# Reading a nanobody interface with a family 25 glycoside hydrolase

The target was a glycoside hydrolase family 25 protein from Chitinophagaceae.

Target sequence: MDLLPGDLAPVLDVETYTGNDIDAFLNEIEVWLKLVEAHYGIKPVLYSNAAFYNQYLHDRFSDYPLWVAHYQNRDKPRVDREWQFWQHSETGRVNGIRGKVDFNVFNGDSASFEALRIPLKNR

Starting nanobody sequence: QVQLVQSGGGLVQAGGSLRLSCAASVRFFELLVMGWYRQAPGKQRELVADIYPLGLTNYADSGKGRFTISRDNAKNTVYLQMNRLKPEDTAVYYCHARAMFLGAGDAWGQGTQVTVSS

Folding the sequences together gives this model.
Amino acid sequence: MDLLPGDLAPVLDVETYTGNDIDAFLNEIEVWLKLVEAHYGIKPVLYSNAAFYNQYLHDRFSDYPLWVAHYQNRDKPRVDREWQFWQHSETGRVNGIRGKVDFNVFNGDSASFEALRIPLKNR
Amino acid sequence: QVQLVQSGGGLVQAGGSLRLSCAASVRFFELLVMGWYRQAPGKQRELVADIYPLGLTNYADSGKGRFTISRDNAKNTVYLQMNRLKPEDTAVYYCHARAMFLGAGDAWGQGTQVTVSS
């Protein structure tokens, strides 16, 4: 994926792990995040569901912007941290659109949104 | 766009060995989770093994202890070493790749036939 200055940061999709070595898996995720940050000059966004994040990701990755999926009928996702994006429905319907849609909310203002864009390289 | 080109496979006697290879045409191969799936006639495609960028592996029970997945990031290639093959291992084997990026799709190799005769 080729991203340019002004594009949003890349998003790592981490929602499940079915193996038997969670620590090794977290090391894989950490290296991915560091490599991508080094390449683009901005922290990637971490996408996960609330249960998986709370159970496995919070202790190591709380410094990354969070896009959390939590579909229960609530005012906010069940994570104990600041989050940037919340996917609160994948079974939602919008008048005039057939089928399921994903509903997302950004938690912040224009300045905090711009901080998630890939910067120009300094010279 | 990821293209996966497989090699290896063929006919082998039970107890024998084969090595499957899969070369990826992609930037950032080192960020992909690579894997092998197989599909016997009349059955669903099933995971055989996958491997993460740093080498974390996961194996299906059917091949555990006999099969070894490995990757060479310098050559953009993933391998499946299959030892002590059984007739039950007869299937079409597919290379698989996925990026961990949100919204990225899966990529599949063309498939290669492995036939294990008794």
């Amino acid at each position: 994926m080729d991203l340019l200055p002004g594009d949003l940061a890349p998003v790592l999709d981490v929602e499940t792990y079915t193996g038997n070595d969670i620590d090794a898996f977290l090391n894989e995720i950490e290296v991915w995040l560091k490599l991508v940050e080094a390449h683009y000059g901005i922290k990637p966004v971490l996408y996960s569901n609330a249960a998986f994040y709370n159970q496995y990701l919070h202790d190591r990755f709380s410094d990354y912007p969070l896009w959390v999926a939590h579909y229960q009928n609530r005012d906010k996702p069940r994570v104990d941290r600041e989050w940037q994006f919340w996917q609160h429905s994948e079974t939602g319907r919008v008048n005039g659109i057939r089928g399921k849609v994903d509903f997302n909310v950004f938690n912040g203002d224009s300045a905090s949104f711009e901080a998630l864009r890939i910067p120009l390289k300094n010279r | 766009q990821v293209q996966l080109v497989q090699s290896g496979g063929g006919l082998v006697q039970a107890g024998g060995s084969l090595r499957l290879s899969c070369a990826a045409s992609v930037r950032f191969f080192e960020l992909l989770v690579m894997g092998w799936y197989r599909q016997a006639p009349g059955k669903q495609r099933e995971l055989v093994a996958d491997i993460y960028p740093l080498g974390l592996t996961n194996y299906a029970d059917s091949g555990k202890g006999r099969f070894t997945i490995s990757r060479d990031n310098a050559k953009n290639t993933v391998y499946l070493q299959m030892n002590r093959l059984k007739p039950e291992d007869t299937a079409v084997y597919y290379c698989h790749a996925r990026a961990m990026f949100l919204g990225a799709g899966d990529a599949w190799g063309q498939g290669t036939q492995v036939t294990v005769s008794s």

All structures and binding outcomes here were computed by a model, and none was measured in an experiment.

## CDR1 and CDR2 along the target helix

The first variant combined Arg27Lys and Tyr52His in the binder (numbered sequentially along each chain). Arg27, in CDR1, had formed a salt bridge with target Asp2, while Tyr52, in CDR2, had rested against target Phe25 and Glu28. The predicted effect was strongly unfavorable for binding, so the starting design remained the parent. The model could not place the variant reliably. Since lysine keeps the positive charge, the smaller, more polar histidine was the likelier cause.

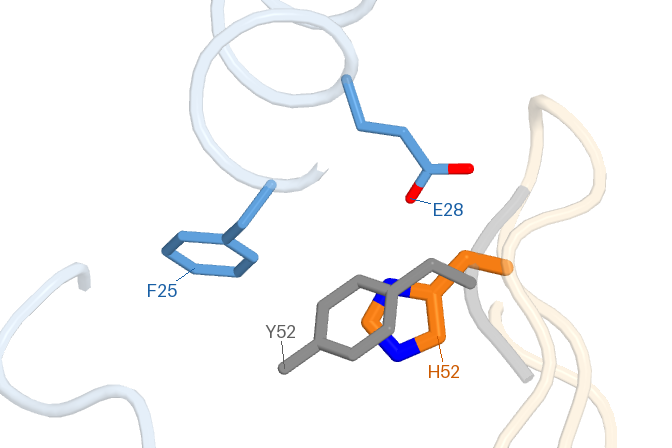
Tyr52His beside target Phe25 and Glu28, with the old side chain in gray, the new one in orange and target residues in blue. The close-ups each come from a single predicted structure, whose polar contacts are dashed; the text counts only contacts that most of the models share.

The next variant paired Tyr52His with Gly55Arg. Near the tyrosine's contact with target Phe25 and Glu28, the backbone of Gly55 had hydrogen-bonded to that same glutamate. After these mutations, the binder showed a large loss in predicted affinity relative to the parent. No dependable pose emerged. Suspicion of His52 grew, although it had again been accompanied by another change.

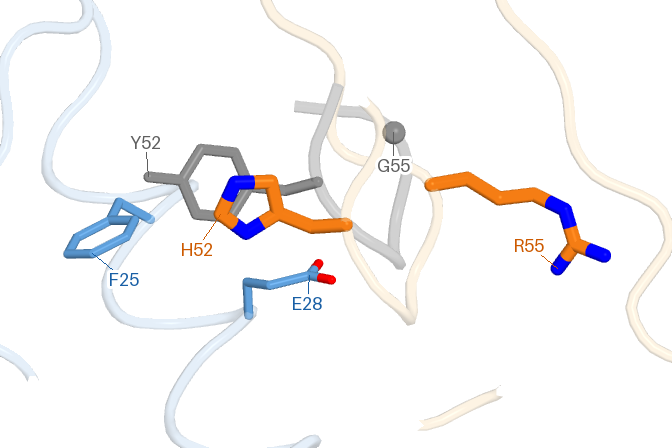
Tyr52His and Gly55Arg with target Phe25 and Glu28.

Arg27Gln, Leu31Tyr and Gly55Arg came together. Arg27 and Gly55 had bonded to target Asp2 and Glu28, respectively, and Leu31 had lain against target Trp32, Leu35 and Val36. By the model's reckoning, this variant was a weaker binder than the parent. Gln27 made no lasting contact and Tyr31 reached only Leu35, while Arg55 kept the backbone bond. The missing salt bridge and reduced hydrophobic packing were both plausible costs.

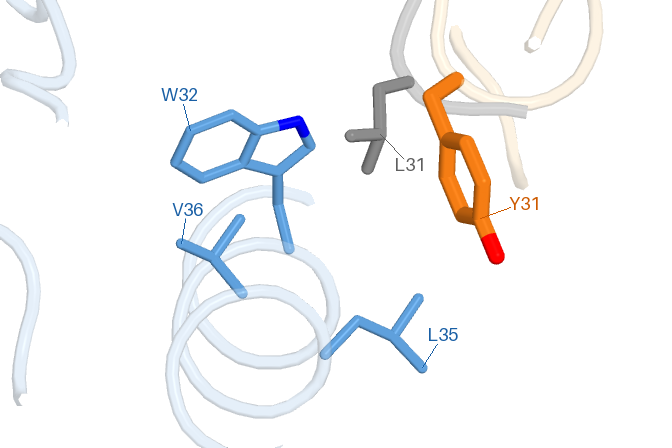
Leu31Tyr with target Trp32, Leu35 and Val36.

Leu56Asn changed a CDR2 residue that had nestled among target Tyr17, Ala24, Phe25 and Glu28, with its backbone hydrogen-bonded to Glu28. The mutation was a large loss for predicted binding, and it left no trustworthy complex to inspect. Asparagine is near leucine in size but ends in a polar amide, which probably suited this largely hydrophobic patch poorly.

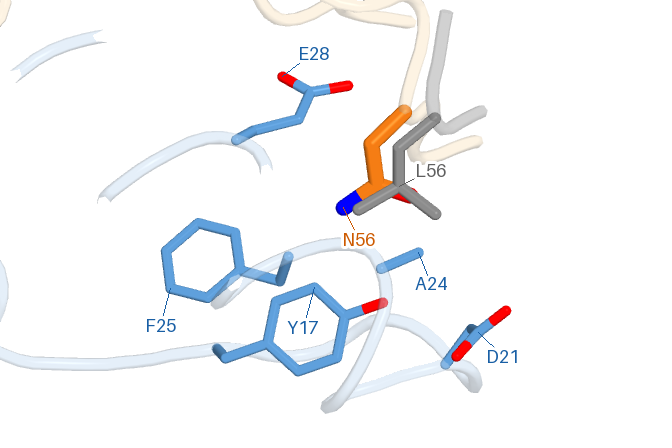
Leu56Asn among target Tyr17, Asp21, Ala24, Phe25 and Glu28.

Gly55Ala and Leu56Ala altered neighbors whose backbones had both bonded to target Glu28, with the leucine also covering the patch around target Phe25. The computed effect on binding was highly unfavorable, and the binder's position became uncertain. Alanine was probably too short to replace leucine's packing, though adding a methyl group at position 55 could also have strained the turn.

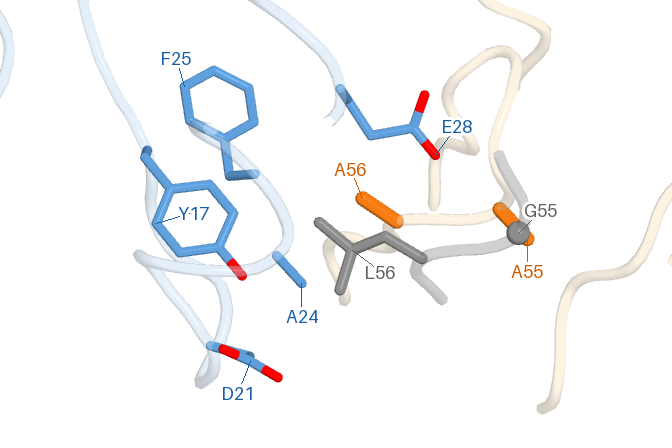
Gly55Ala and Leu56Ala with target Tyr17, Asp21, Ala24, Phe25 and Glu28.

## CDR2 and CDR3 across the helix and strand

Tyr52Arg was combined with Leu102Val. Tyr52 had contacted target Phe25 and Glu28. Leu102, in CDR3, had made a backbone-to-backbone hydrogen bond with target Val11 and leaned on Val11, Asp13, Tyr47 and Trp67. With both mutations, predicted affinity fell far below the parent's, and no reliable pose was found. A charge beside Phe25 or a shorter side chain at 102 could have been responsible.

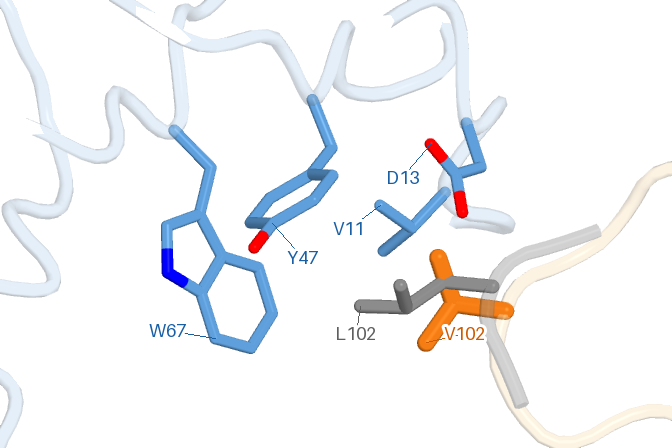
Leu102Val with target Val11, Asp13, Tyr47 and Trp67.

Tyr52Met, on its own, replaced the ring that had lain against target Phe25 and Glu28. The model rated this variant a stronger binder than the parent, and it became the new parent. Met52 touched the same residues, so the contacts alone did not explain the gain. A flexible, nonpolar chain may have fitted there better than tyrosine, without the polarity of histidine or arginine.

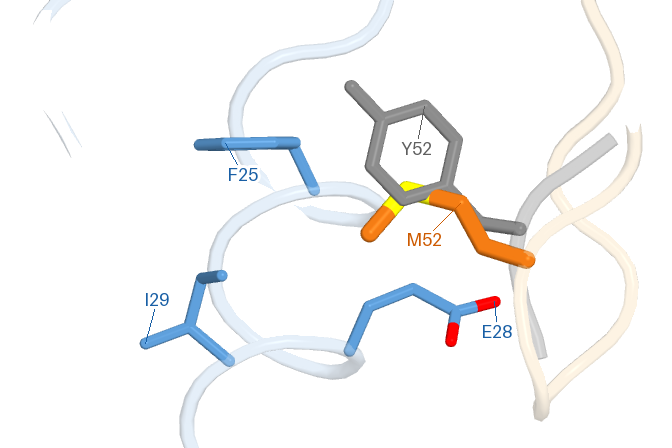
Tyr52Met with target Phe25, Glu28 and Ile29.

Met100His changed a CDR3 residue that, in this parent, had packed against target Leu12 and Trp32 and hydrogen-bonded to the backbone of Asp13. It was a severe loss for modelled binding. The variant could not be positioned with confidence. A rigid, polar ring was presumably a poor substitute for a pliable chain between hydrophobic side chains.

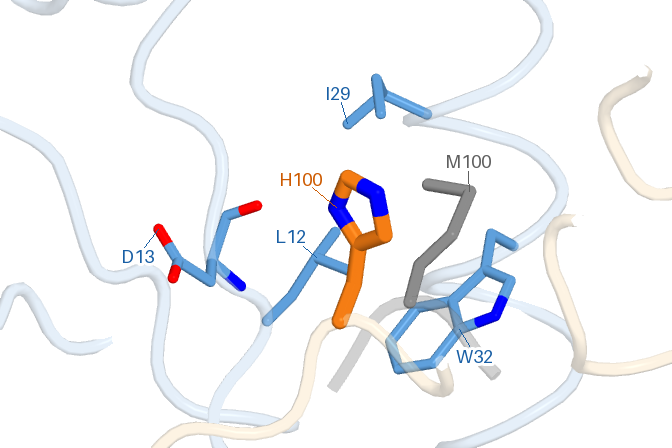
Met100His with target Leu12, Asp13, Ile29 and Trp32.

Next door, Phe101Leu removed an aromatic ring that had touched target Met1 and Trp32. Its predicted effect was neutral for binding, and it was not carried forward. Leu101 kept those partners, and binder Met100 picked up a contact with target Ile29. Position 101 apparently did not need a ring as long as it offered hydrophobic surface.

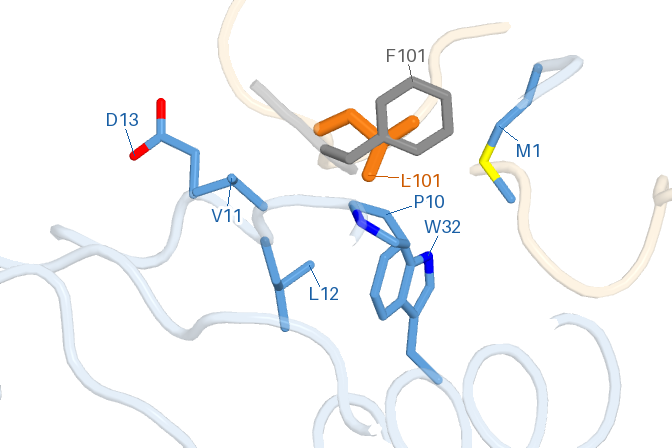
Phe101Leu with target Met1, Pro10, Val11, Leu12, Asp13 and Trp32.

Leu56Tyr and Met100Trp put aromatic side chains into both loops. Leu56 had occupied the patch by target Tyr17 and Phe25, and Met100 had met target Leu12 and Trp32. After the pair, the binder showed a steep drop in computed affinity relative to the parent, with no credible bound arrangement. Either ring may have been too bulky for its site.

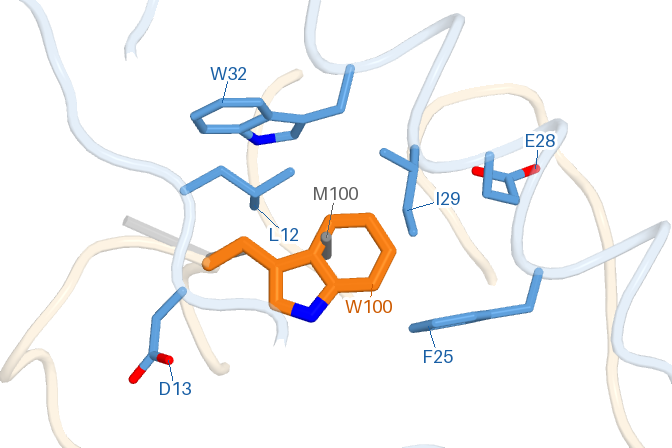
Met100Trp with target Leu12, Asp13, Phe25, Glu28, Ile29 and Trp32.

Another variant carried Pro53Ile, Leu54Val and Phe101Trp. Pro53 had only grazed target Glu28, Leu54 had contacted target Asn27, Glu28 and Val31, and Phe101 had touched target Met1 and Trp32. In the model's estimation it bound more strongly than the parent, and all three mutations were kept.

The binder settled into a shifted pose. Ile53 packed against target Val31 and Trp32 and made a backbone hydrogen bond to Glu28, which proline, lacking an amide hydrogen, cannot donate. Val54 gave up Asn27 but retained the other contacts, including its own backbone bond to Glu28. Trp101 spread over target Leu3, Leu4, Pro5, Pro10 and Trp32, while binder Leu31 lost Trp32. The new bond and broader packing may both have helped, but no mutation could be credited alone.

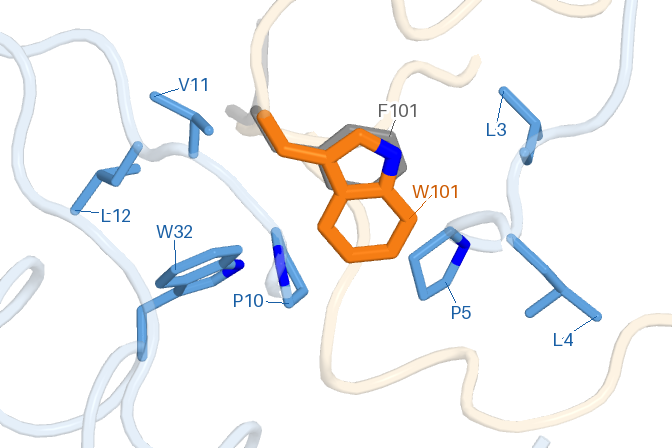
Phe101Trp with target Leu3, Leu4, Pro5, Pro10, Val11, Leu12 and Trp32.

Leu56Ile exchanged one isomer for another where leucine had still contacted target Tyr17, Ala24, Phe25 and Glu28. It was a major loss for predicted binding, and the model offered no convincing pose. Isoleucine is just as hydrophobic but branches closer to the backbone. Together with the earlier replacements, this suggested that the site depended on leucine's shape as well as its nonpolar character.

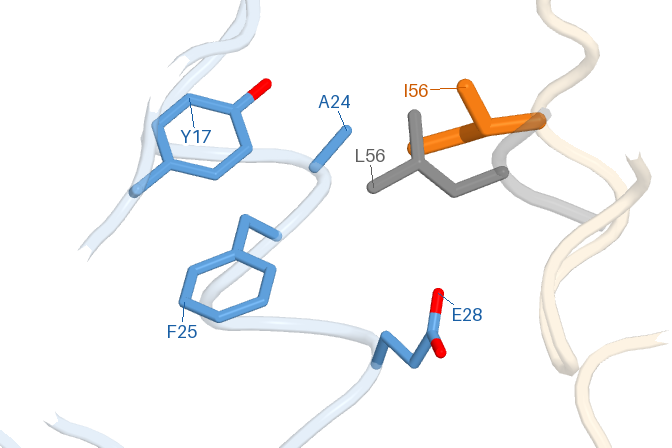
Leu56Ile among target Tyr17, Ala24, Phe25 and Glu28.

## Around CDR3 and the target's N-terminal segment

Asp106Trp placed a large ring at a CDR3 position that had only brushed target Met1. The expected effect on binding was neutral, and the parent was retained. Trp106 merely skimmed target Met1 and Leu3, so it probably buried too little surface to matter.

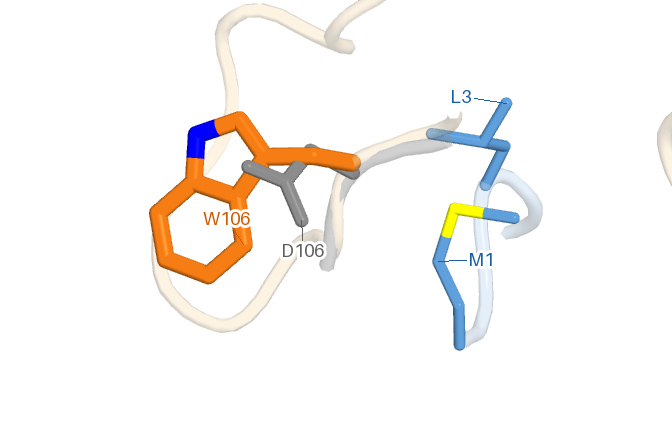
Asp106Trp near target Met1 and Leu3.

Arg98Lys was tried with Met100Phe. Binder Arg98 had made no persistent target contact, whereas Met100 had pressed against target Leu12 and Trp32. After these mutations, modelled affinity was far lower than the parent's, and the pose was unresolved. As with histidine and tryptophan, a ring at 100 may have fitted badly, although a contribution from Lys98 could not be excluded.

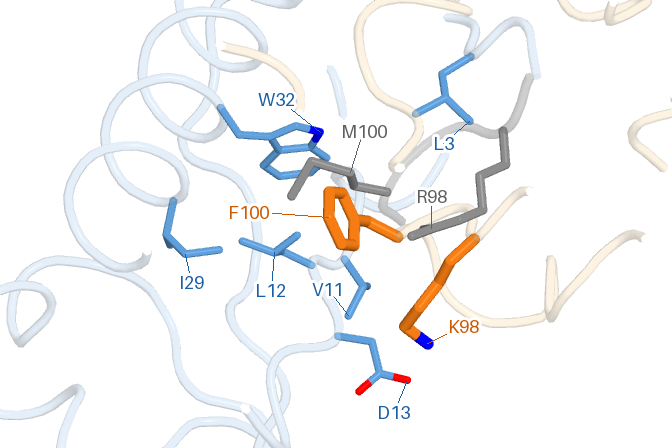
Met100Phe and Arg98Lys with target Leu3, Val11, Leu12, Asp13, Ile29 and Trp32.

Ala97Gly, Arg98Asp and Asp106Gln changed the base of CDR3. Neither Ala97 nor Arg98 had steadily engaged the target, and Asp106 had only glanced off target Met1. By the model's account, the variant was a much weaker binder than the parent. It had no reliable pose, and the old contacts offered little explanation. Added flexibility and rearranged charges might have disturbed the shape of the loop.

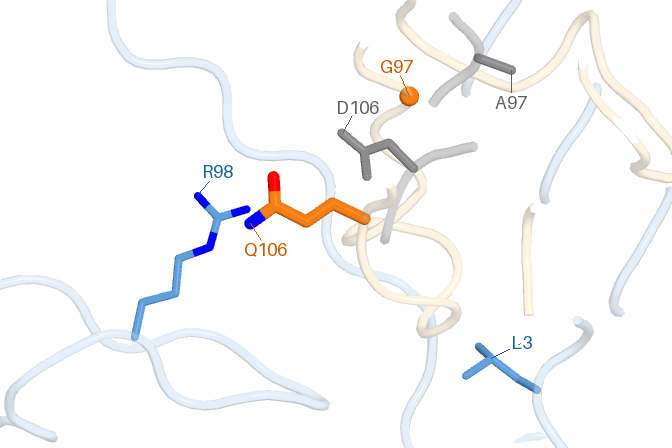
Asp106Gln and Ala97Gly with the target's Leu3 and its own Arg98.

Leu31Trp, Leu102Pro and Gly105Asp were made together. Leu31 had contacted target Leu35, Val36 and His39. Leu102 had bonded to the backbone of target Val11 and packed against Val11, Asp13 and Tyr47, while Gly105 had lightly touched target Met1, Asp2 and Leu3. The combination was a heavy loss for computed binding.

In an altered pose, Trp31 lay against target Met1, Pro10 and Trp32. Pro102 kept its packing partners but lost the backbone bond, consistent with its missing amide hydrogen. Asp105 found no stable partner, and binder Trp101 lost target Leu3 and Pro5. The broken bond and the displaced CDR1 contact were both reasonable suspects.

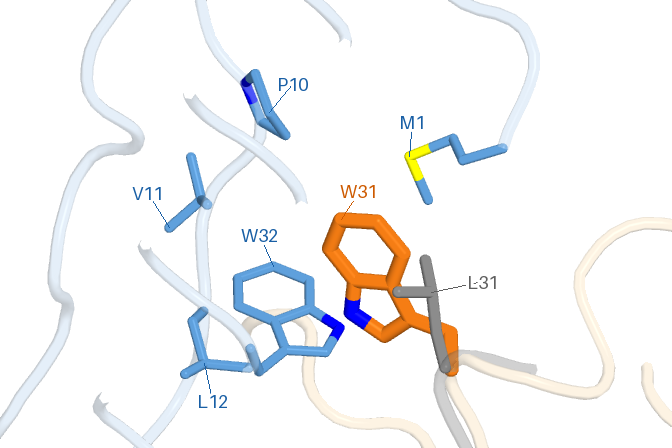
Leu31Trp with target Met1, Pro10, Val11, Leu12 and Trp32, with the old binder laid onto the new pose.

Arg98Tyr changed, by itself, a binder residue that had lacked any steady contact with the target. The predicted effect was neutral for binding, so arginine stayed. Tyr98 did not engage the target either, and binder Trp101 lost target Pro5 at no evident cost. A positive charge at 98 therefore seemed dispensable.

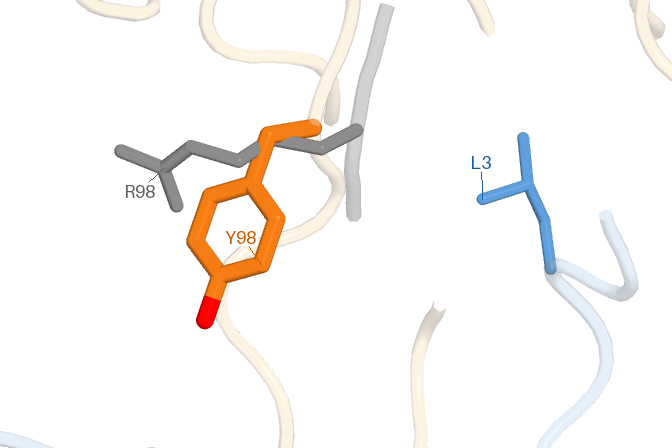
Arg98Tyr near target Leu3.

Ala99Gly was paired with Leu102Ile. Ala99 had just reached target Leu3, and Leu102 had held the backbone of target Val11 while contacting Val11, Asp13 and Tyr47. After these mutations, the binder showed a gain in predicted affinity over the parent, and both were adopted.

Ile102 preserved the leucine's bond and packing, and Gly99 made no consistent contact. As the pose shifted, binder Arg27 regained its salt bridge with target Asp2, Phe28 reached target Met1 and Leu31 recovered target Trp32, while Trp101 let go of target Leu3, Pro5 and Pro10. The CDR3 changes may thus have helped indirectly by reseating CDR1, though their separate roles were unknown.

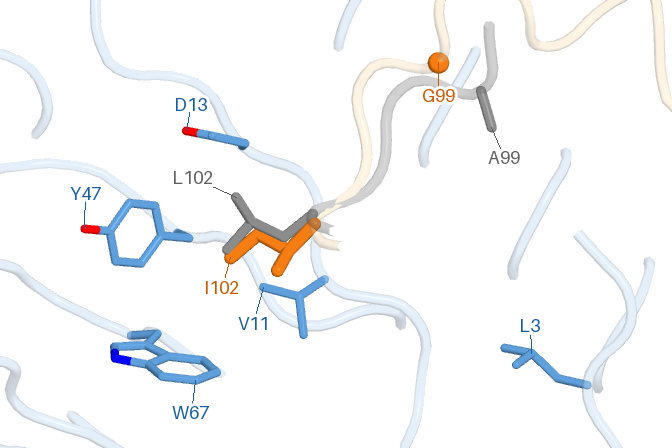
Leu102Ile and Ala99Gly with target Leu3, Val11, Asp13, Tyr47 and Trp67.

## The interface as a whole

The best design carried Tyr52Met, Pro53Ile, Leu54Val, Ala99Gly, Phe101Trp and Leu102Ile. It was predicted to bind far better than the starting nanobody, with moderate confidence in the modelled interface.

Final sequence: QVQLVQSGGGLVQAGGSLRLSCAASVRFFELLVMGWYRQAPGKQRELVADIMIVGLTNYADSGKGRFTISRDNAKNTVYLQMNRLKPEDTAVYYCHARGMWIGAGDAWGQGTQVTVSS

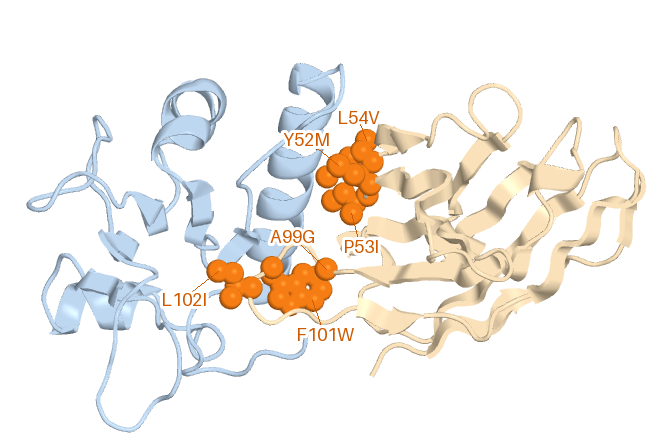
The final complex, with the target in pale blue, the binder in pale orange and side chains that differ from the start as orange spheres.

In CDR2, the predictions favored backbone hydrogen bonds from binder positions 53 to 56 to target Glu28, surrounded by nonpolar side chains. Methionine was preferred at 52, isoleucine and valine were accommodated at 53 and 54, and leucine at 56 could not be replaced even by isoleucine.

In CDR3, they favored flexible methionine at 100 against target Leu12 and Trp32, a hydrophobic residue at 101, where size mattered less, and leucine or isoleucine at 102. The backbones of 100 and 102 bonded to the target strand at Asp13 and Val11. In CDR1, the favored arrangement paired Arg27 with target Asp2, set Phe28 against target Met1 and His39, and laid Leu31 on the helix.

The predictions argued most directly against asparagine or isoleucine at 56 and histidine at 100. On evidence from combined mutations only, they also discouraged histidine or arginine at 52, large rings at 31, 56 or 100, proline at 102, and changing several residues at the base of CDR3 at once.